What does this patch of asparagine synthase (glutamine-hydrolyzing) from Oceanobacillus ask of a binder? It asks for two kinds of chemistry at once. The enzyme, which makes asparagine using nitrogen taken from glutamine, shows here a helix, the exposed edge of a strand, and loops around them. Greasy side chains sit beside charged ones, and the strand edge has backbone groups that need hydrogen-bonding partners.

The target's sequence is: MPAIAGIYQMSNEAMLGNHGFELMKAINIPSSEEAIIWQQRQIFLGSVVPKLGETLPYVDVEKKMAITADVHLDNRDELLDRIGIEEVERKTVQDGHLILLAYQKWGRDCPNYFVGKFSFVIWDGSEEMLYGVMGYEREEPLYYYHNQDTFAFCTSIAPLLALPYVEGRFNNQWFTTFANDNERRGIEVDLFITPYEQIMQIPPGYMITIMENQLEISMYRKRKAFGSKTKSSSYDEFV

The binder, a minibinder of 77 residues, starts as: MIILKVYDGSGGNRPEDADDGDDNDIIIRVYRPDGSYFNISFSRPSDDDDFDEILDAAEEVVEEFVENDISVRVIIR

How does the starting binder meet that demand? Its helix lies near the target's F21, M24 and K25, with L55 packing on all three and D56 forming a salt bridge with K25. Its last strand runs along the target's strand, where V72, V74 and I76 pair backbone to backbone with Q39, I37 and A35. Between the two, D69 forms a salt bridge with the target's R41. Every structure and every outcome here is computed by a prediction model; no experiment has checked any of them.

Had the designers chosen E59Y/V62A, two replacements on the binder's helix, would the binder have held onto the target more firmly?

Yes, more firmly, by the model's prediction, and this mutant becomes the incumbent. E59 only packs on the target's F21. Y59 packs on G17, N18 and F21, and its side chain hydrogen-bonds to the backbone of G17. V62 also packs on F21, while A62 scarcely reaches it. Nearby, F51 now packs on K25, though V66 no longer packs on R41 and D56 sits close to the like-charged E22. A plausible reason is that tyrosine offers both an aromatic ring and a polar group, but the two replacements are not tested apart.

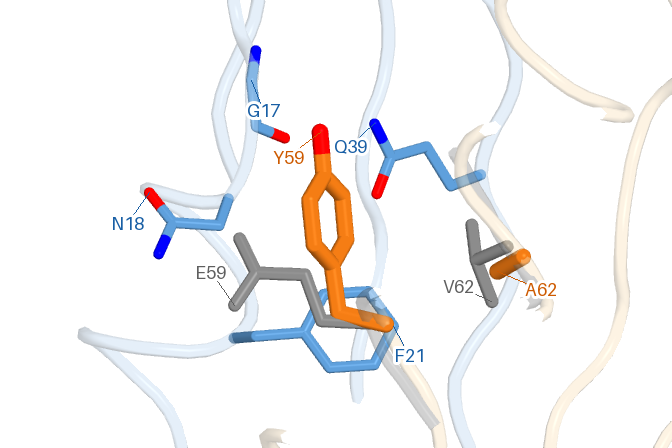
Close-up of E59Y/V62A, with the old side chains in gray, the new ones in orange and the target's G17, N18, F21 and Q39 in blue. Dashes in these pictures mark polar contacts in a single prediction; the text follows the consensus of the predictions, so the two can differ.

Is D52N/L55M, a pair of replacements on the helix, expected to increase the affinity of the binder for the target?

No; no real change is expected, and the incumbent stays. D52 packs on the target's K25, and N52 does the same. L55 packs on F21, M24 and K25, and M55 keeps all three. The likely reason is that each new side chain is close in size to the old one, so the same surfaces stay covered. Losing the negative charge at position 52 brings no visible penalty in this pair.

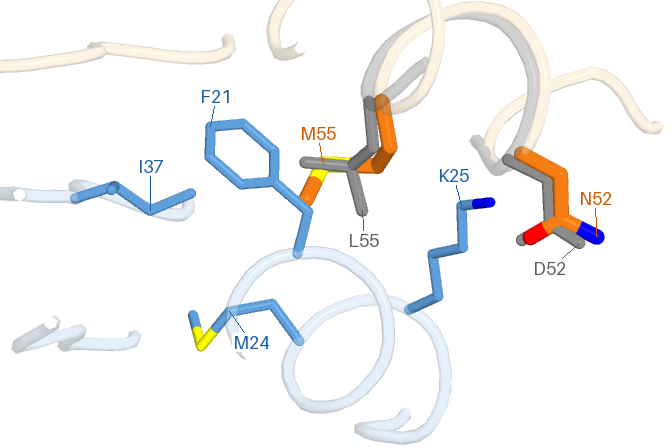
Close-up of L55M and D52N beside the target's F21, M24, K25 and I37.

How would Y59H/I76G, one replacement on the helix and one on the last strand, change the binder's engagement with the target?

It weakens engagement greatly, according to the prediction, so the incumbent stays. Y59 has its contacts with G17, N18 and F21 to lose, and I76 its backbone pairing with the target's A35. For the mutant, the model settles on no reliable placement, so there are no new contacts to read. Histidine is smaller than tyrosine and glycine has no side chain at all, which may leave too little to hold the binder in place. Which replacement does more harm is unknown.

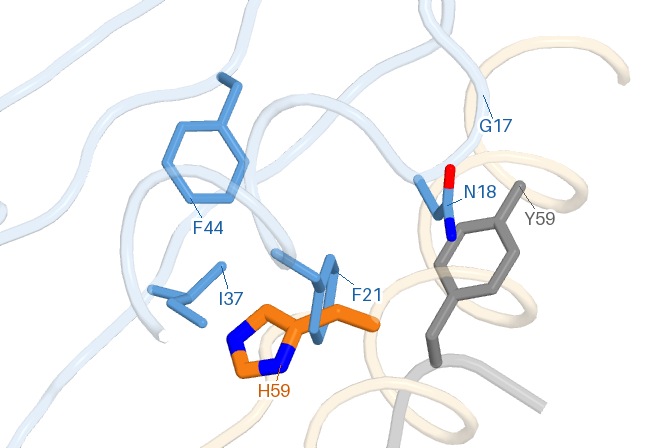
Close-up of Y59H, laid onto the earlier design's pose, with the target's G17, N18, F21, I37 and F44.

True or false: compared with the incumbent, A62L/V72I, on the helix and the last strand, changes binding to the target very little.

False; binding is predicted to deteriorate badly, and the incumbent is kept. L62 does gain packing on the target's F21 and Q39, where A62 has almost nothing, and I72 keeps V72's backbone pairing with Q39. S71 trades packing on W38 for a hydrogen bond to it, and R73 now packs on I36. Yet Y59 loses its hydrogen bond to the backbone of G17, and the backbone of E67 loses its own to R41. Perhaps the bulkier side chains shift the binder slightly, so that local gains cost contacts elsewhere.

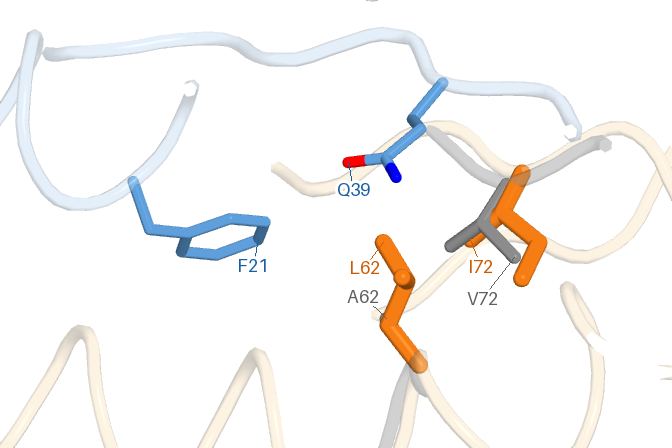
Close-up of V72I and A62L near the target's F21 and Q39.

Had the designers chosen I70R/R77H, in the loop before the last strand and at the chain's very end, would the binder have held onto the target more firmly?

No, less firmly, the model predicts, and the incumbent remains. Position 70 changes little, since I70 and R70 both only brush the target's Q39. R77 lightly touches E34, while H77 has no lasting contact. R73 gains packing on I36, but Y59 loses its hydrogen bond to G17's backbone. One possible reason is charge: arginine is positive and suits the acidic E34, whereas histidine is often neutral.

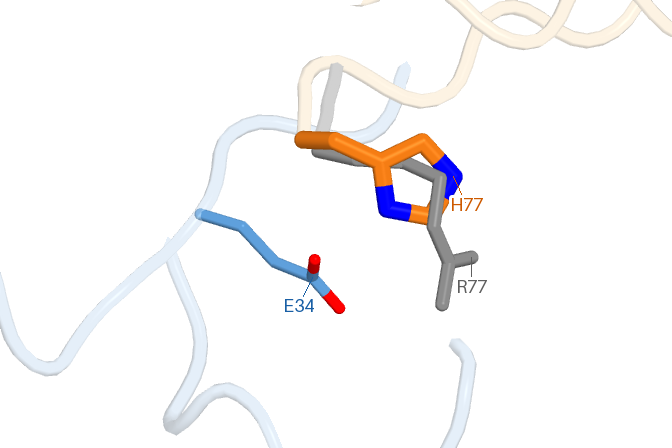
Close-up of R77H and the target's E34.

Is L55I/I75E, on the helix and the last strand, expected to increase the affinity of the binder for the target?

No; a large decrease is expected, and the incumbent is unchanged. I55 still packs on the target's F21 and K25 but gives up M24. I75 packs on I36, while E75 merely grazes A35 and I36. V74 picks up packing on F21, and Y59 again loses its hydrogen bond to G17's backbone. A charged glutamate is probably a poor match for greasy I36, though the change at L55 may share the blame.

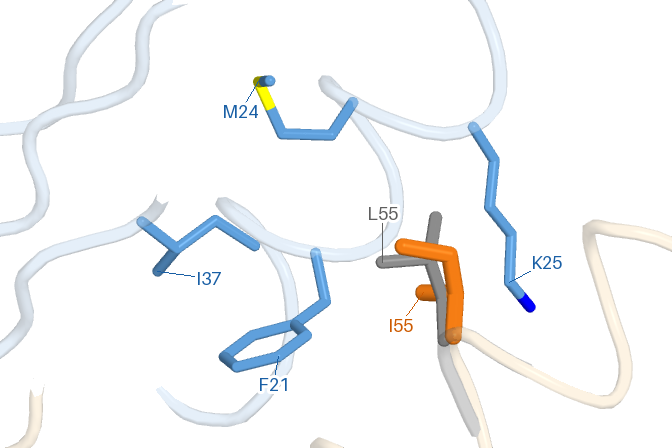
Close-up of L55I beside the target's F21, M24, K25 and I37.

How would Y59I/V74I, again on the helix and the last strand, change the binder's engagement with the target?

It weakens engagement severely in the prediction, and the incumbent holds its place. Y59 packs on G17, N18 and F21 and hydrogen-bonds to G17's backbone; V74 packs on I37 and pairs with it through the backbone. The mutant has no dependable modelled position, so what replaces these contacts cannot be said. Isoleucine's side chain cannot form a hydrogen bond, which may matter at position 59. V74I is a mild change in chemistry, but its part is not isolated.

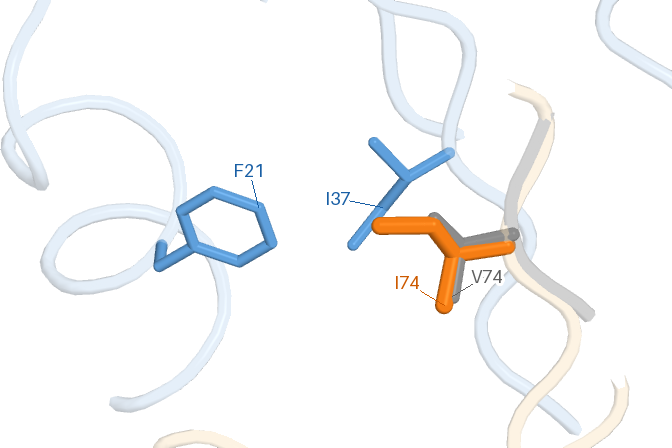
Close-up of V74I with the target's F21 and I37.

True or false: compared with the incumbent, F51A/Y59M, two replacements on the helix, changes binding to the target very little.

False; binding is predicted to deteriorate markedly, and the incumbent stands. F51 packs on the target's K25 and I29, whereas A51 has no stable contact. M59 keeps Y59's packing on N18 and F21 but loses both G17 and the hydrogen bond to its backbone. The simplest inference is lost size and aromatic surface, since two rings leave the interface together.

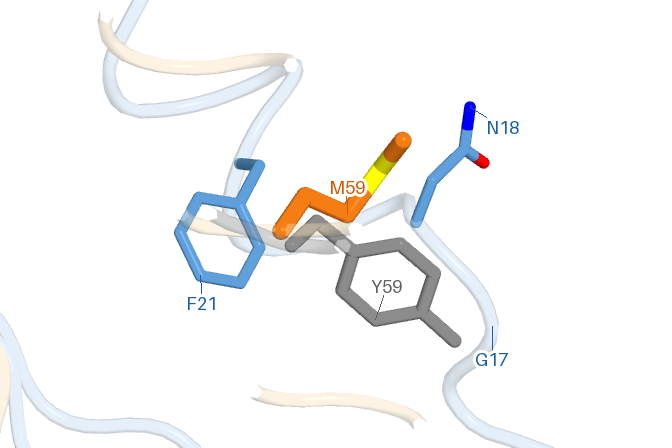
Close-up of Y59M with the target's G17, N18 and F21.

Had the designers chosen D52H/R73D, on the helix and the last strand, would the binder have held onto the target more firmly?

No, far less firmly, by the prediction, so the incumbent is retained. D52 packs on the target's K25, and the side chain of R73 hydrogen-bonds to the backbone of P57. With both replaced, the model finds no trustworthy arrangement of the two proteins. Aspartate is shorter than arginine and carries the opposite charge, so it may not be able to do R73's job, but D52H could contribute as well.

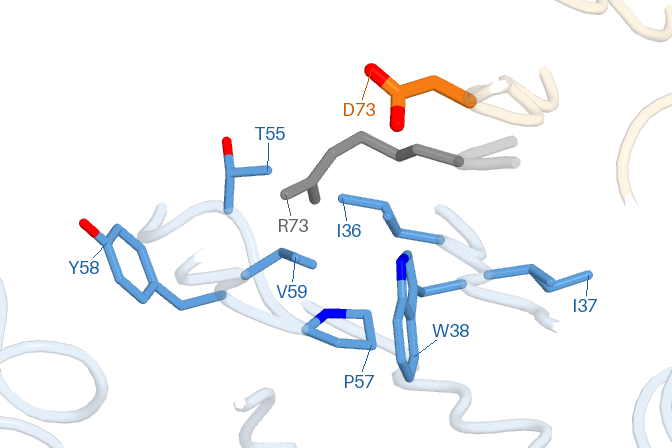
Close-up of R73D, laid onto the earlier design's pose, with the target's I36, I37, W38, T55, P57, Y58 and V59.

Is L55Y/V74M, on the helix and the last strand, expected to increase the affinity of the binder for the target?

No; a decrease is expected, and the incumbent stays. The replaced positions look healthy: Y55 packs on F21, M24 and K25 just as L55 does, and M74 keeps its packing on I37 and the backbone pairing there while adding F21. V66 also regains packing on R41. The losses lie elsewhere, as F51 no longer packs on K25 or I29 and Y59 gives up its hydrogen bond to G17's backbone. The larger side chains may be pushing these neighbors away.

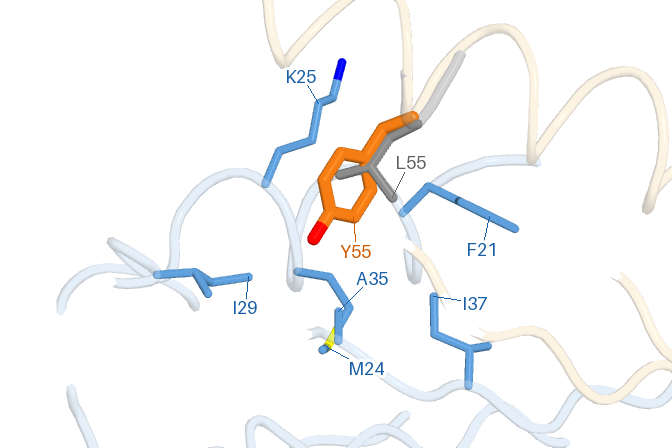
Close-up of L55Y among the target's F21, M24, K25, I29, A35 and I37.

How would L55E/I76P, on the helix and the last strand, change the binder's engagement with the target?

It weakens engagement drastically, the model predicts, and the incumbent is kept. L55 packs on the target's F21, M24 and K25, and I76 pairs with A35 through the backbone. No convincing bound structure emerges for the mutant, so neither new residue's contacts can be described. Glutamate could in principle suit K25, but it also puts a charge against greasy F21 and M24, which may be part of the trouble. The proline's share is unresolved.

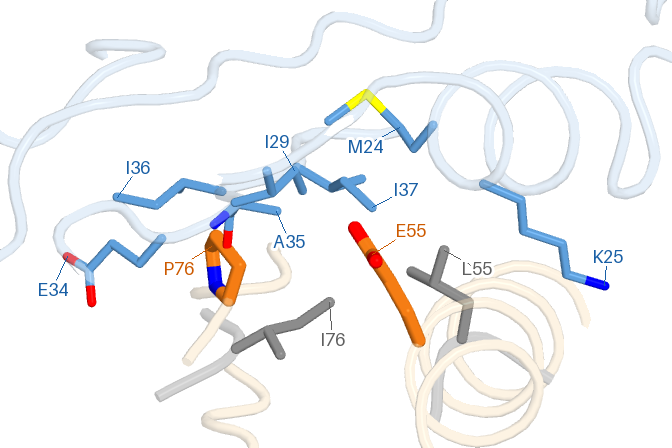
Close-up of L55E and I76P, laid onto the earlier design's pose, with the target's M24, K25, I29, E34, A35, I36 and I37.

True or false: compared with the incumbent, Y59R/I75N, on the helix and the last strand, changes binding to the target very little.

False; binding is predicted to deteriorate strongly, and the incumbent is unchanged. R59 still packs on G17, N18 and F21, but it hydrogen-bonds to N18 instead of G17's backbone. I75 packs on I36, while N75 just skims A35 and I36. M1 gains packing on V61, A58 on F21 and R73 on I36, and F51 loses K25. Polar asparagine probably suits I36 less well than isoleucine does, though the contacts alone hardly account for so large a drop.

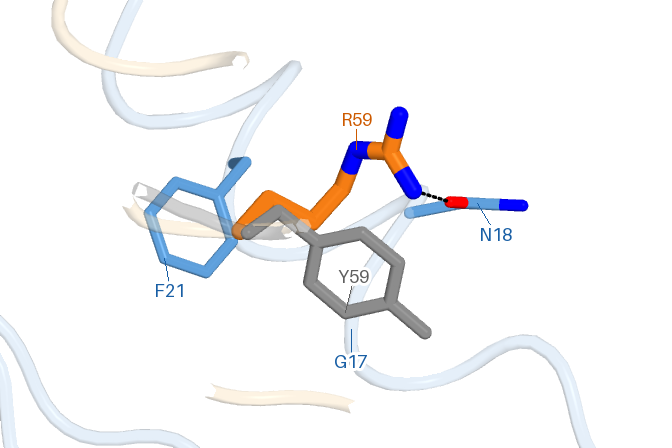
Close-up of Y59R with the target's G17, N18 and F21.

Had the designers chosen I70K/R73Y, in the loop and on the strand that follows it, would the binder have held onto the target more firmly?

Yes, more firmly, according to the prediction, and this mutant takes over as the incumbent. R73 hydrogen-bonds to the backbone of P57. Y73 keeps that bond and also packs on I36, W38, T55, P57 and V59. K70 touches Q39 and Q40 only lightly, much as I70 does Q39. S71 now hydrogen-bonds to W38 rather than packing on it. Tyrosine's ring plausibly suits this largely greasy patch, but the pair is never split, so the credit stays shared.

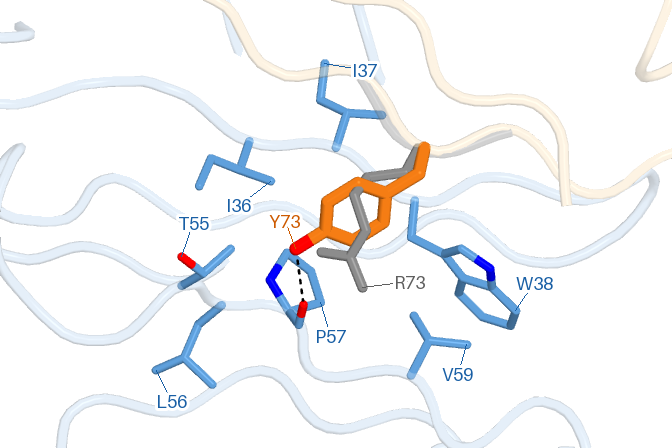
Close-up of R73Y with the target's I36, I37, W38, T55, L56, P57 and V59.

Is L55F/I75T, on the helix and the last strand, expected to increase the affinity of the binder for the target?

No; a decrease is expected, and the incumbent remains. F55 keeps M24 and K25 and adds I29 and A35, but it loses F21, which A58 now packs on. I75 makes only slight contact with A35 and I36 in this incumbent, and T75 makes equally slight contact with them and E34. Y59 loses its hydrogen bond to G17's backbone, and S71 loses its own to W38. The bulkier phenylalanine may disturb the helix's fit.

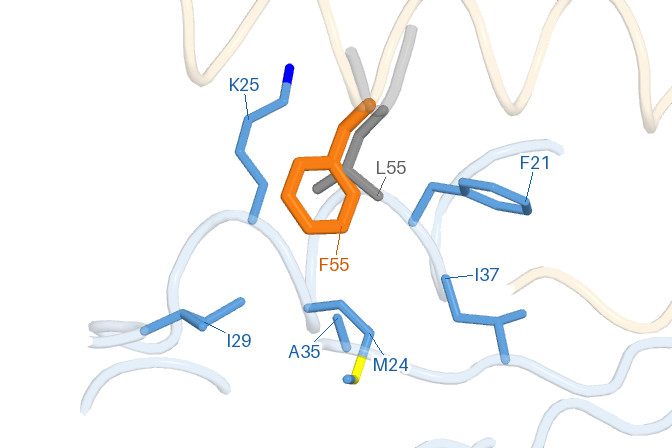
Close-up of L55F with the target's F21, M24, K25, I29, A35 and I37.

How would S71E/I75T, at the end of the loop and on the last strand, change the binder's engagement with the target?

It weakens engagement, by the model's estimate, and the incumbent stays in place. E71 hydrogen-bonds to W38 and packs on Q40 just as S71 does, and T75 even packs on I36. The one recorded loss is again Y59's hydrogen bond to G17's backbone. These contacts do not clearly explain the decline.

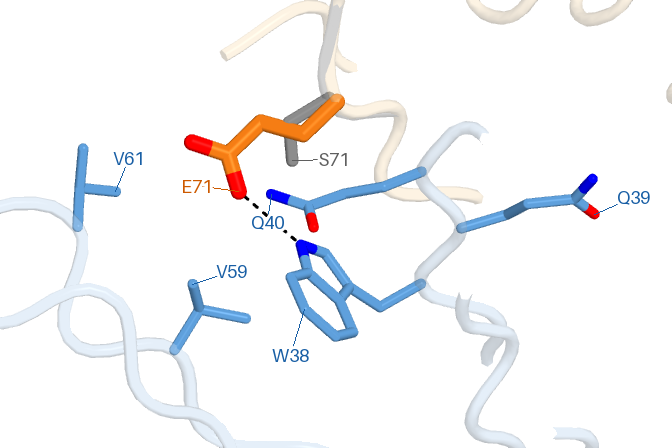
Close-up of S71E with the target's W38, Q39, Q40, V59 and V61.

Which design, then, is the overall best? It is the incumbent carrying E59Y, V62A, I70K and R73Y, and it is predicted to bind far better than the starting binder: MIILKVYDGSGGNRPEDADDGDDNDIIIRVYRPDGSYFNISFSRPSDDDDFDEILDAAYEVAEEFVENDKSVYVIIR

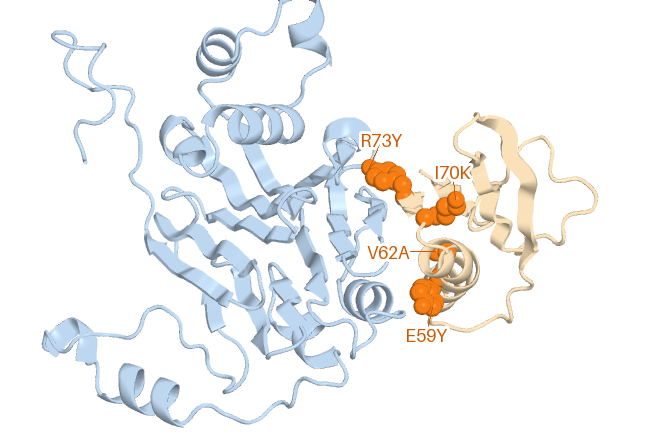
The whole final complex, with the target in pale blue, the binder in pale orange and the side chains that differ from the start as orange spheres.

What does this target want from a binder? On the helix, the predictions favor tyrosine at position 59, against G17, N18 and F21; mutants with histidine, isoleucine, methionine or arginine there all fare far worse, though each carries a second change. Position 55 wants a greasy side chain of moderate size: leucine and methionine look equivalent, while pairs containing isoleucine, tyrosine, phenylalanine or glutamate decline. F51 seems worth keeping for its aromatic bulk, and position 62 appears to tolerate a small alanine.

On the last strand, the predictions favor tyrosine at 73, which can cover I36, W38, T55, P57 and V59 while bonding to P57's backbone. V72, V74 and I76 matter for their backbone pairing, so glycine or proline at 76 looks risky. Isoleucine at 75 is the safer choice, since every pair with glutamate, asparagine or threonine there loses ground. Position 70 barely meets the target, and its results depend on what accompanies it.

Charges should be matched: acidic D56 and D69 face K25 and R41, and basic R77 faces E34. A last caution is that a replacement can look fine where it sits and still coincide with the loss of Y59's bond to G17, so the whole interface needs checking, not just the changed residue.